Client: What surface does this nanobody cover?

Consultant: Its target is a regulatory protein from Gammaproteobacteria, possibly one domain of it. The nanobody lies across the N-terminal end, a helix near the C-terminus and neighboring loops. All structures and outcomes here come from prediction, not laboratory measurement.

Client: These are the sequences, numbered sequentially rather than by an antibody scheme.

Target: MNPVEFAVNAVGGQTAAAKICGKSAVAVWKWVQNGRLPRTEYTGKTKYSKLLAEHSNGRFTEKWLLQAANPDKELV

Starting nanobody: EVKLVESGGGLVQPGGSLRLSCAASGSISDFFSIGWYRQTPGKQRDLVADIIGLVTINYGDSVKGRFTISRDNTKNTVYLQMNSLKPEDTAVYYCYGRLGTYTSYWGQGTQVTVSS

The predicted pose of the binder on its target:
Amino acid sequence: MNPVEFAVNAVGGQTAAAKICGKSAVAVWKWVQNGRLPRTEYTGKTKYSKLLAEHSNGRFTEKWLLQAANPDKELV
Amino acid sequence: EVKLVESGGGLVQPGGSLRLSCAASGSISDFFSIGWYRQTPGKQRDLVADIIGLVTINYGDSVKGRFTISRDNTKNTVYLQMNSLKPEDTAVYYCYGRLGTYTSYWGQGTQVTVSS
């Protein structure tokens, strides 16, 4: 299970995540398949990770999801 | 690079207990997930228990209620308390840590043997 899939499941699945983020279910499905959020999330133009974290009942934070789902942040 | 080193394995009688430890060379609070897998000869590694995110804990069906995973972030250590051990729990137990989508680490494994 990748970090995006975990976050989507935590808020109730792909349809629920799509409603939370104001996006299509297909867009959310693509995020899950790729294991990352769109580039706009990492530049700060969108706040999908914040919206997902707010609906996660404390299972994760915005910062945690951005770090876990960001390929550039996985470099040590 | 993060190194994971398991300890605490050994031989125990059925019904006994063991506590496994996994010491990480880096901060485990930054991991997407950290936990334990086990492998018997000729089989794939199976999930025993993991911690995902802040509070989410998963157990394999065969160990639920008998095993407890925990962590100490100040010591960068994850624990597996194994109670009511059965012969079918005999396996090599591996610590596994996933940093994110692309990067993960395995320990070298510690043998647990449950036998009369």

Each mutant is compared with the template, the best design so far. What happens with F to H at position 32, G to W at 53, Y to N at 102 and T to K at 103?

Consultant: Predicted affinity falls sharply, and no reliable complex emerges. Binder F32 originally rests against target N2, P3, F6, W64 and A68, while Y102 and T103 hydrogen-bond to target E74. Several contacts are disturbed together, so no single change can be blamed.

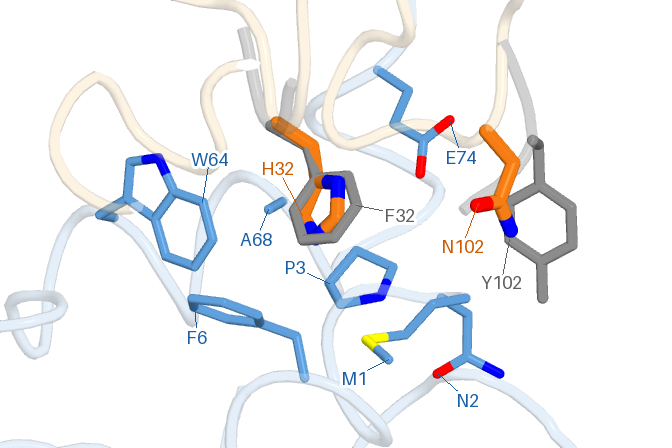
F to H at 32 and Y to N at 102, overlaid on the template's pose near target F6, W64 and E74, with old side chains gray, new ones orange and target residues blue. These views use one predicted model apiece and draw its polar contacts as dashes; some don't hold up in repeat predictions, and the text doesn't count them.

Client: And D to E at position 30, F to Y at 31, G to S at 53 and Y to P at 102?

Consultant: They are predicted to diminish binding greatly, leaving the placement uncertain. Proline lacks a backbone NH and might disrupt the bond from binder position 102 to target E74, but the other changes could matter too.

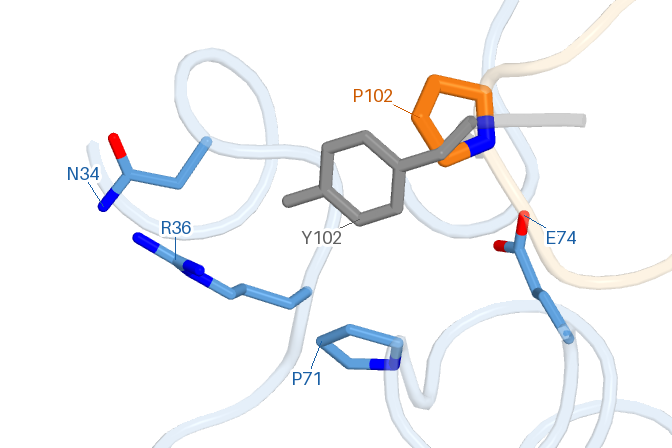
Y to P at 102, overlaid on the template's pose near target N34, P71 and E74.

Client: What about T to N at position 101, in CDR3?

Consultant: Predicted affinity holds about level, and the template stays. Asparagine keeps threonine's hydrogen bond to the target G35 backbone but loses those to A68 and E74. Why that costs so little is unclear.

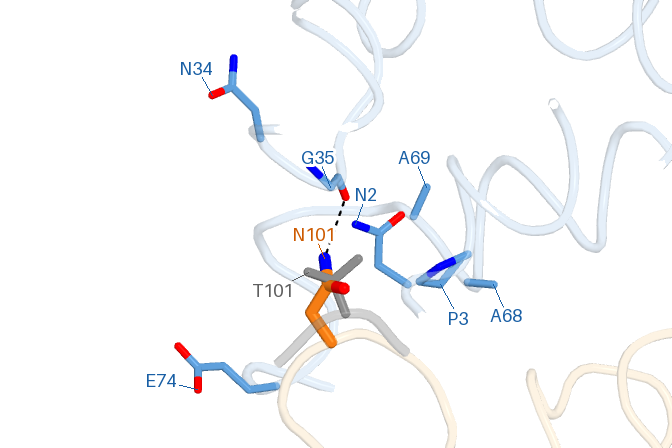
T to N at 101, near target G35, A68 and E74.

Client: S to K at position 104, also in CDR3?

Consultant: That is predicted to boost binding greatly, and it becomes the template. Neither side chain steadily touches the target. Elsewhere, binder D30 gains a salt bridge to target K63, while T101 lets go of G35 and A68. The effect seems indirect.

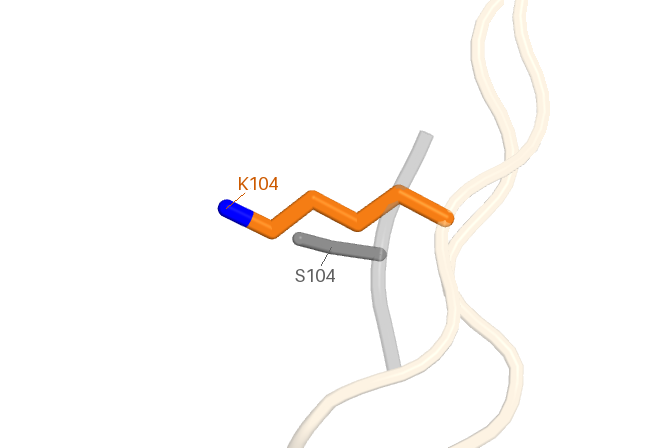
S to K at 104, with no target residue close enough to draw.

Client: F to W at position 32, in CDR1?

Consultant: Predicted affinity falls steeply, with no dependable docking. Phenylalanine nestles among target P3, F6 and W64, a hydrophobic patch that may lack room for tryptophan's double ring.

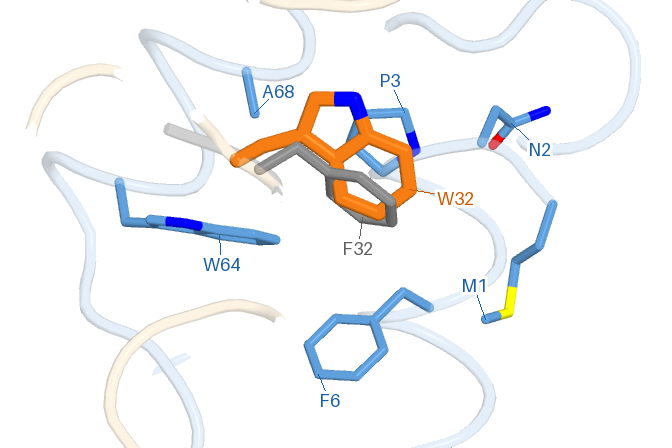
F to W at 32, near target P3, F6 and W64.

Client: L to F at position 54, in CDR2?

Consultant: It is predicted to diminish binding. Leucine touches target R59 and F60, and its backbone hydrogen-bonds to that of R59. Phenylalanine lies against F60, T61 and W64 without that bond, suggesting that the ring displaces the loop. Binder D30 also loses its salt bridge.

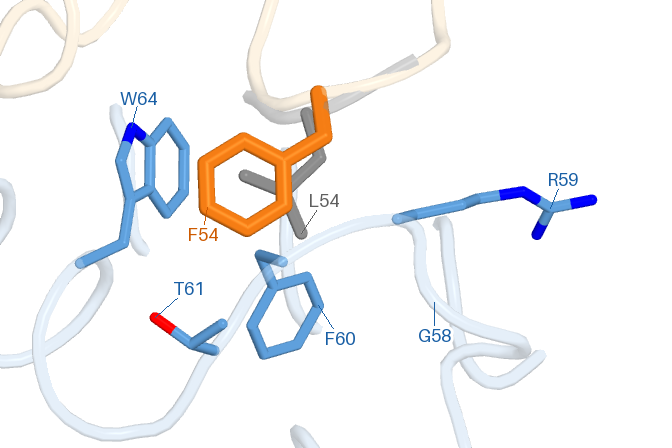
L to F at 54, near target R59, F60, T61 and W64.

Client: G to T at position 53, next door?

Consultant: Down goes predicted affinity, by a wide margin, and the complex is poorly defined. Glycine only grazes target R59 and W64. A branched side chain may crowd them or restrict the turn of CDR2.

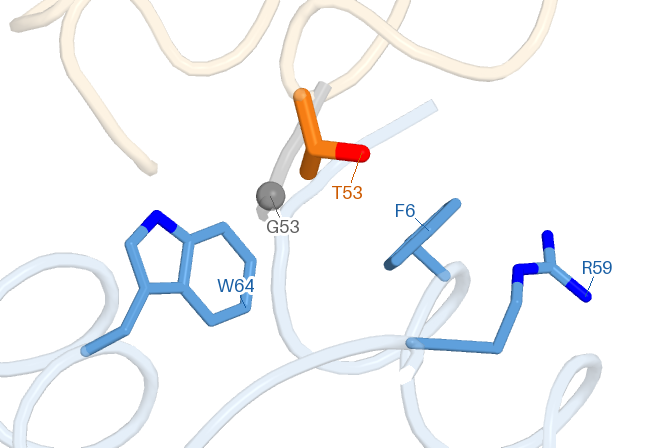
G to T at 53, near target F6, R59 and W64.

Client: T to H at position 101?

Consultant: Predicted affinity rises, giving a new template. Threonine at this stage offers only a backbone hydrogen bond to target E74. Histidine keeps it, contacts P3, G35, A69 and P71, and bonds to the G35 backbone. Its flat, polar ring seems suited to both filling the space and hydrogen bonding. Binder G100 also gains a backbone bond to E74.

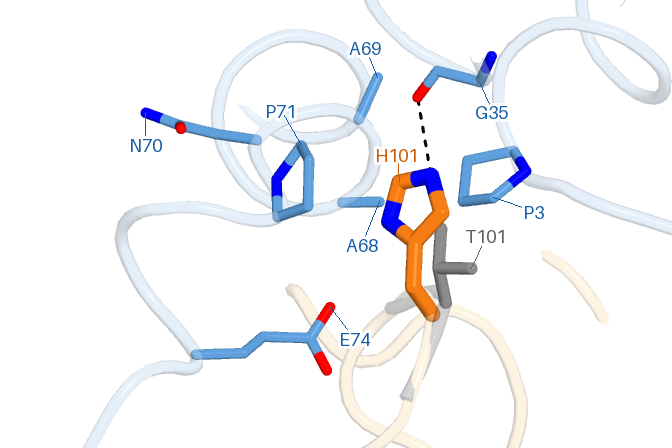
T to H at 101, near target P3, G35, A69, P71 and E74.

Client: L to N at position 99, in CDR3?

Consultant: This is predicted to diminish binding markedly. Leucine leans on target E74, whereas the shorter, polar asparagine meets V76. Binder G100 and H101 both lose their backbone bonds to E74, so leucine may hold the loop in place.

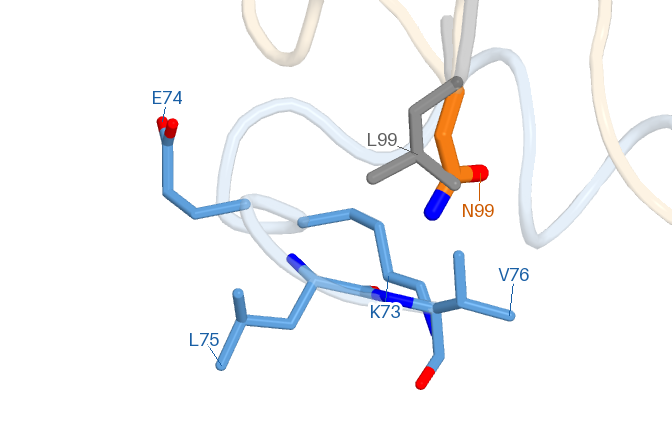
L to N at 99, near target E74 and V76.

Client: G to L at position 100?

Consultant: A large fall in predicted affinity follows, with no convincing binding arrangement. Glycine's backbone bonds to target E74, and that close approach may need a small, flexible residue.

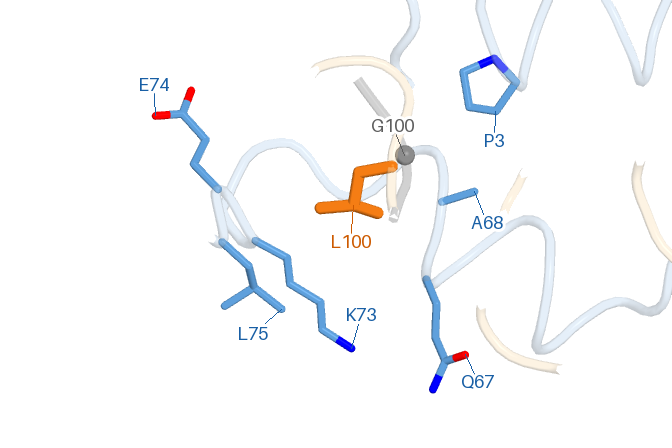
G to L at 100, near target P3, A68 and E74.

Client: L to I at position 99?

Consultant: Predicted affinity falls heavily. Isoleucine gives up the contact with target E74 and merely brushes A68. Binder G100 loses its E74 bond, and D30 its salt bridge. Taken with asparagine, this suggests that leucine's shape matters as well as its hydrophobicity.

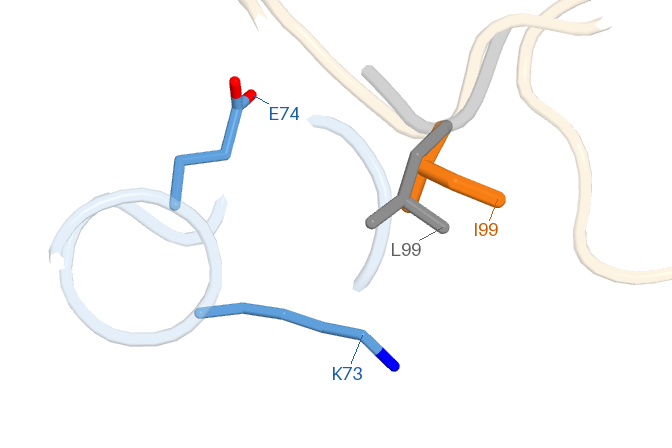
L to I at 99, near target K73 and E74.

Client: H to E at position 101?

Consultant: The change is predicted to diminish binding. Glutamate keeps the backbone bond to target E74 but trades the ring's contacts with P3, G35, A69 and P71 for one with N2. A negative charge may be unwelcome near backbone carbonyls and E74.

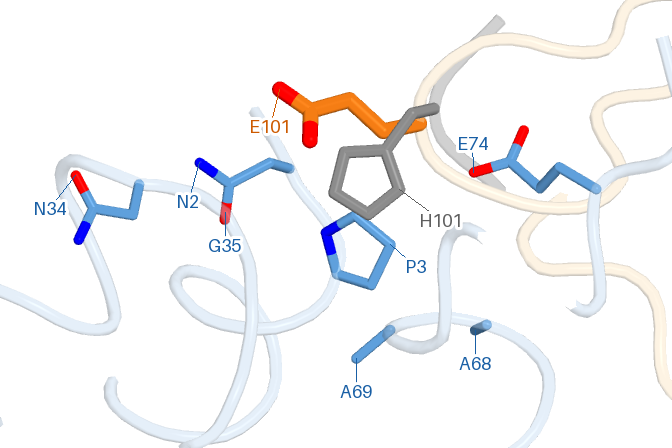
H to E at 101, near target N2, P3, G35 and E74.

Client: T to E at position 56, in CDR2?

Consultant: Predicted affinity falls a long way. Glutamate touches target F6, as threonine does, and adds a salt bridge to R59, while binder D30 loses some contact with target K63. These contacts hardly explain the drop, though a charge beside an aromatic ring may be costly.

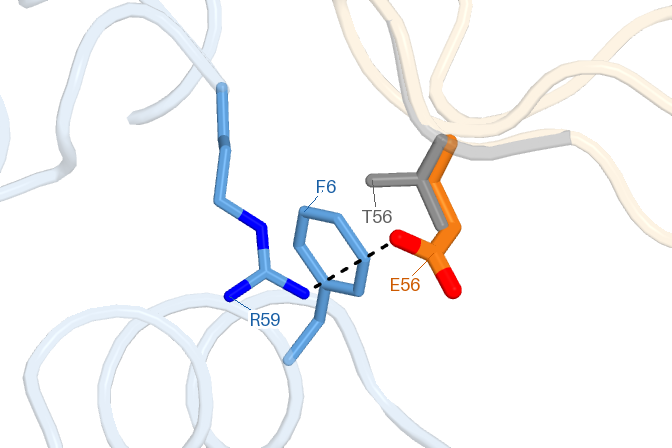
T to E at 56, near target F6 and R59.

Client: L to W at position 54?

Consultant: It is predicted to diminish binding severely, and no trustworthy pose remains. As with phenylalanine, the ring is probably too bulky to let the backbone pair with target R59.

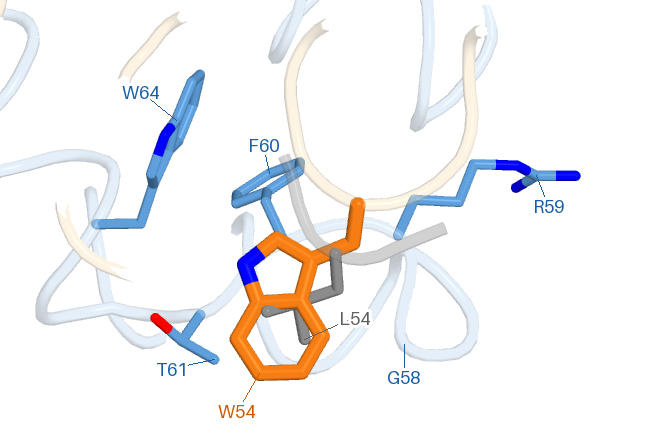
L to W at 54, near target R59, F60 and W64.

Client: I to V at position 34, in CDR1?

Consultant: Here predicted affinity rises, and the template takes on the valine. Neither residue has a lasting target contact. A smaller side chain might settle the nanobody's own loops, but that is conjecture.

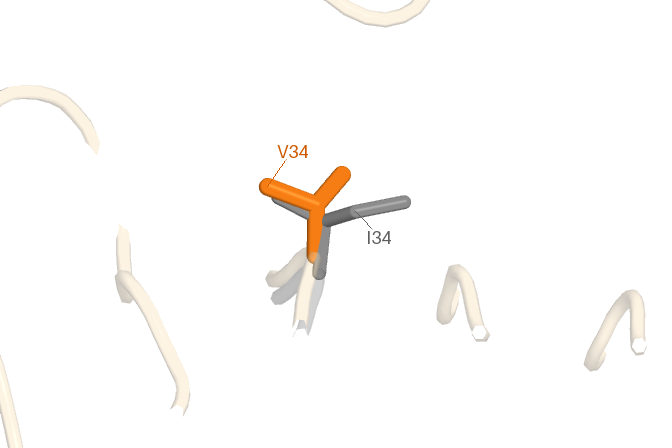
I to V at 34, with no target residue close enough to draw.

Client: S to E at position 29, D to N at 30, V to T at 55 and I to K at 57?

Consultant: Together they are predicted to boost binding, and all are kept. Binder N30 gives up the salt bridge but still touches target K63 and Q67, adding W64. Position 29 still skims W64, position 55 eases away from target R59, and 57 stays clear. Binder L54 shifts its side-chain contact from R59 to W64. No change can be credited alone.

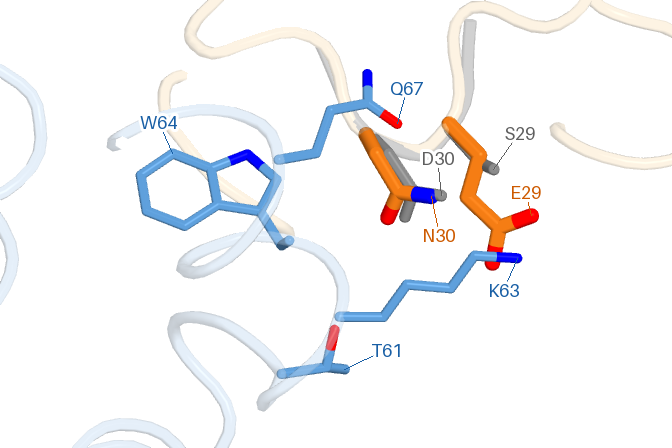
D to N at 30 and S to E at 29, near target K63, W64 and Q67.

Client: Which design is best overall?

Consultant: That mutant, which also carries V34, H101 and K104. Its predicted affinity is far above the start's, and its interface is modelled with confidence.

Final nanobody: EVKLVESGGGLVQPGGSLRLSCAASGSIENFFSVGWYRQTPGKQRDLVADIIGLTTKNYGDSVKGRFTISRDNTKNTVYLQMNSLKPEDTAVYYCYGRLGHYTKYWGQGTQVTVSS

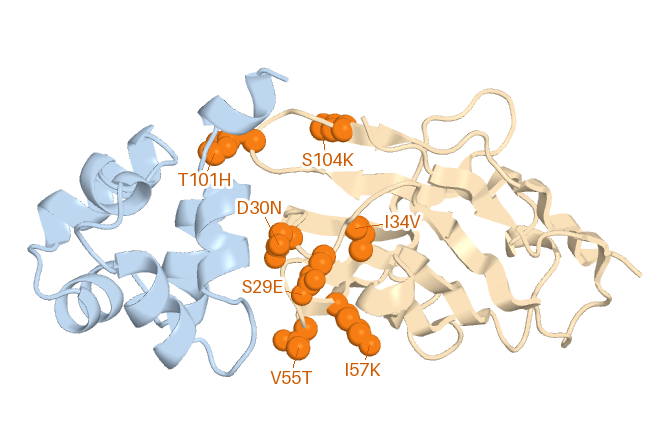
The final complex, with the target pale blue, the binder pale orange and side chains that differ from the start as orange spheres.

Client: So what does this target want from a binder?

Consultant: The predictions favor compact hydrophobic cover for target P3, F6 and W64, supplied by binder F32, I52 and L54, with uncharged T56 alongside. Glycine is preferred at 53, and leucine at 54 keeps the backbone paired with target R59.

They also favor a CDR3 that wraps target E74 in backbone hydrogen bonds from binder positions 100 to 103, with leucine at 99, glycine at 100 and histidine's polar ring at 101. Away from direct contact, lysine at 104 and valine at 34 help.

They disfavor larger side chains at binder positions 32, 53, 54 and 100, asparagine or isoleucine at 99, and glutamate at 56 or 101. On this surface, close fit appears to count for more than an extra salt bridge.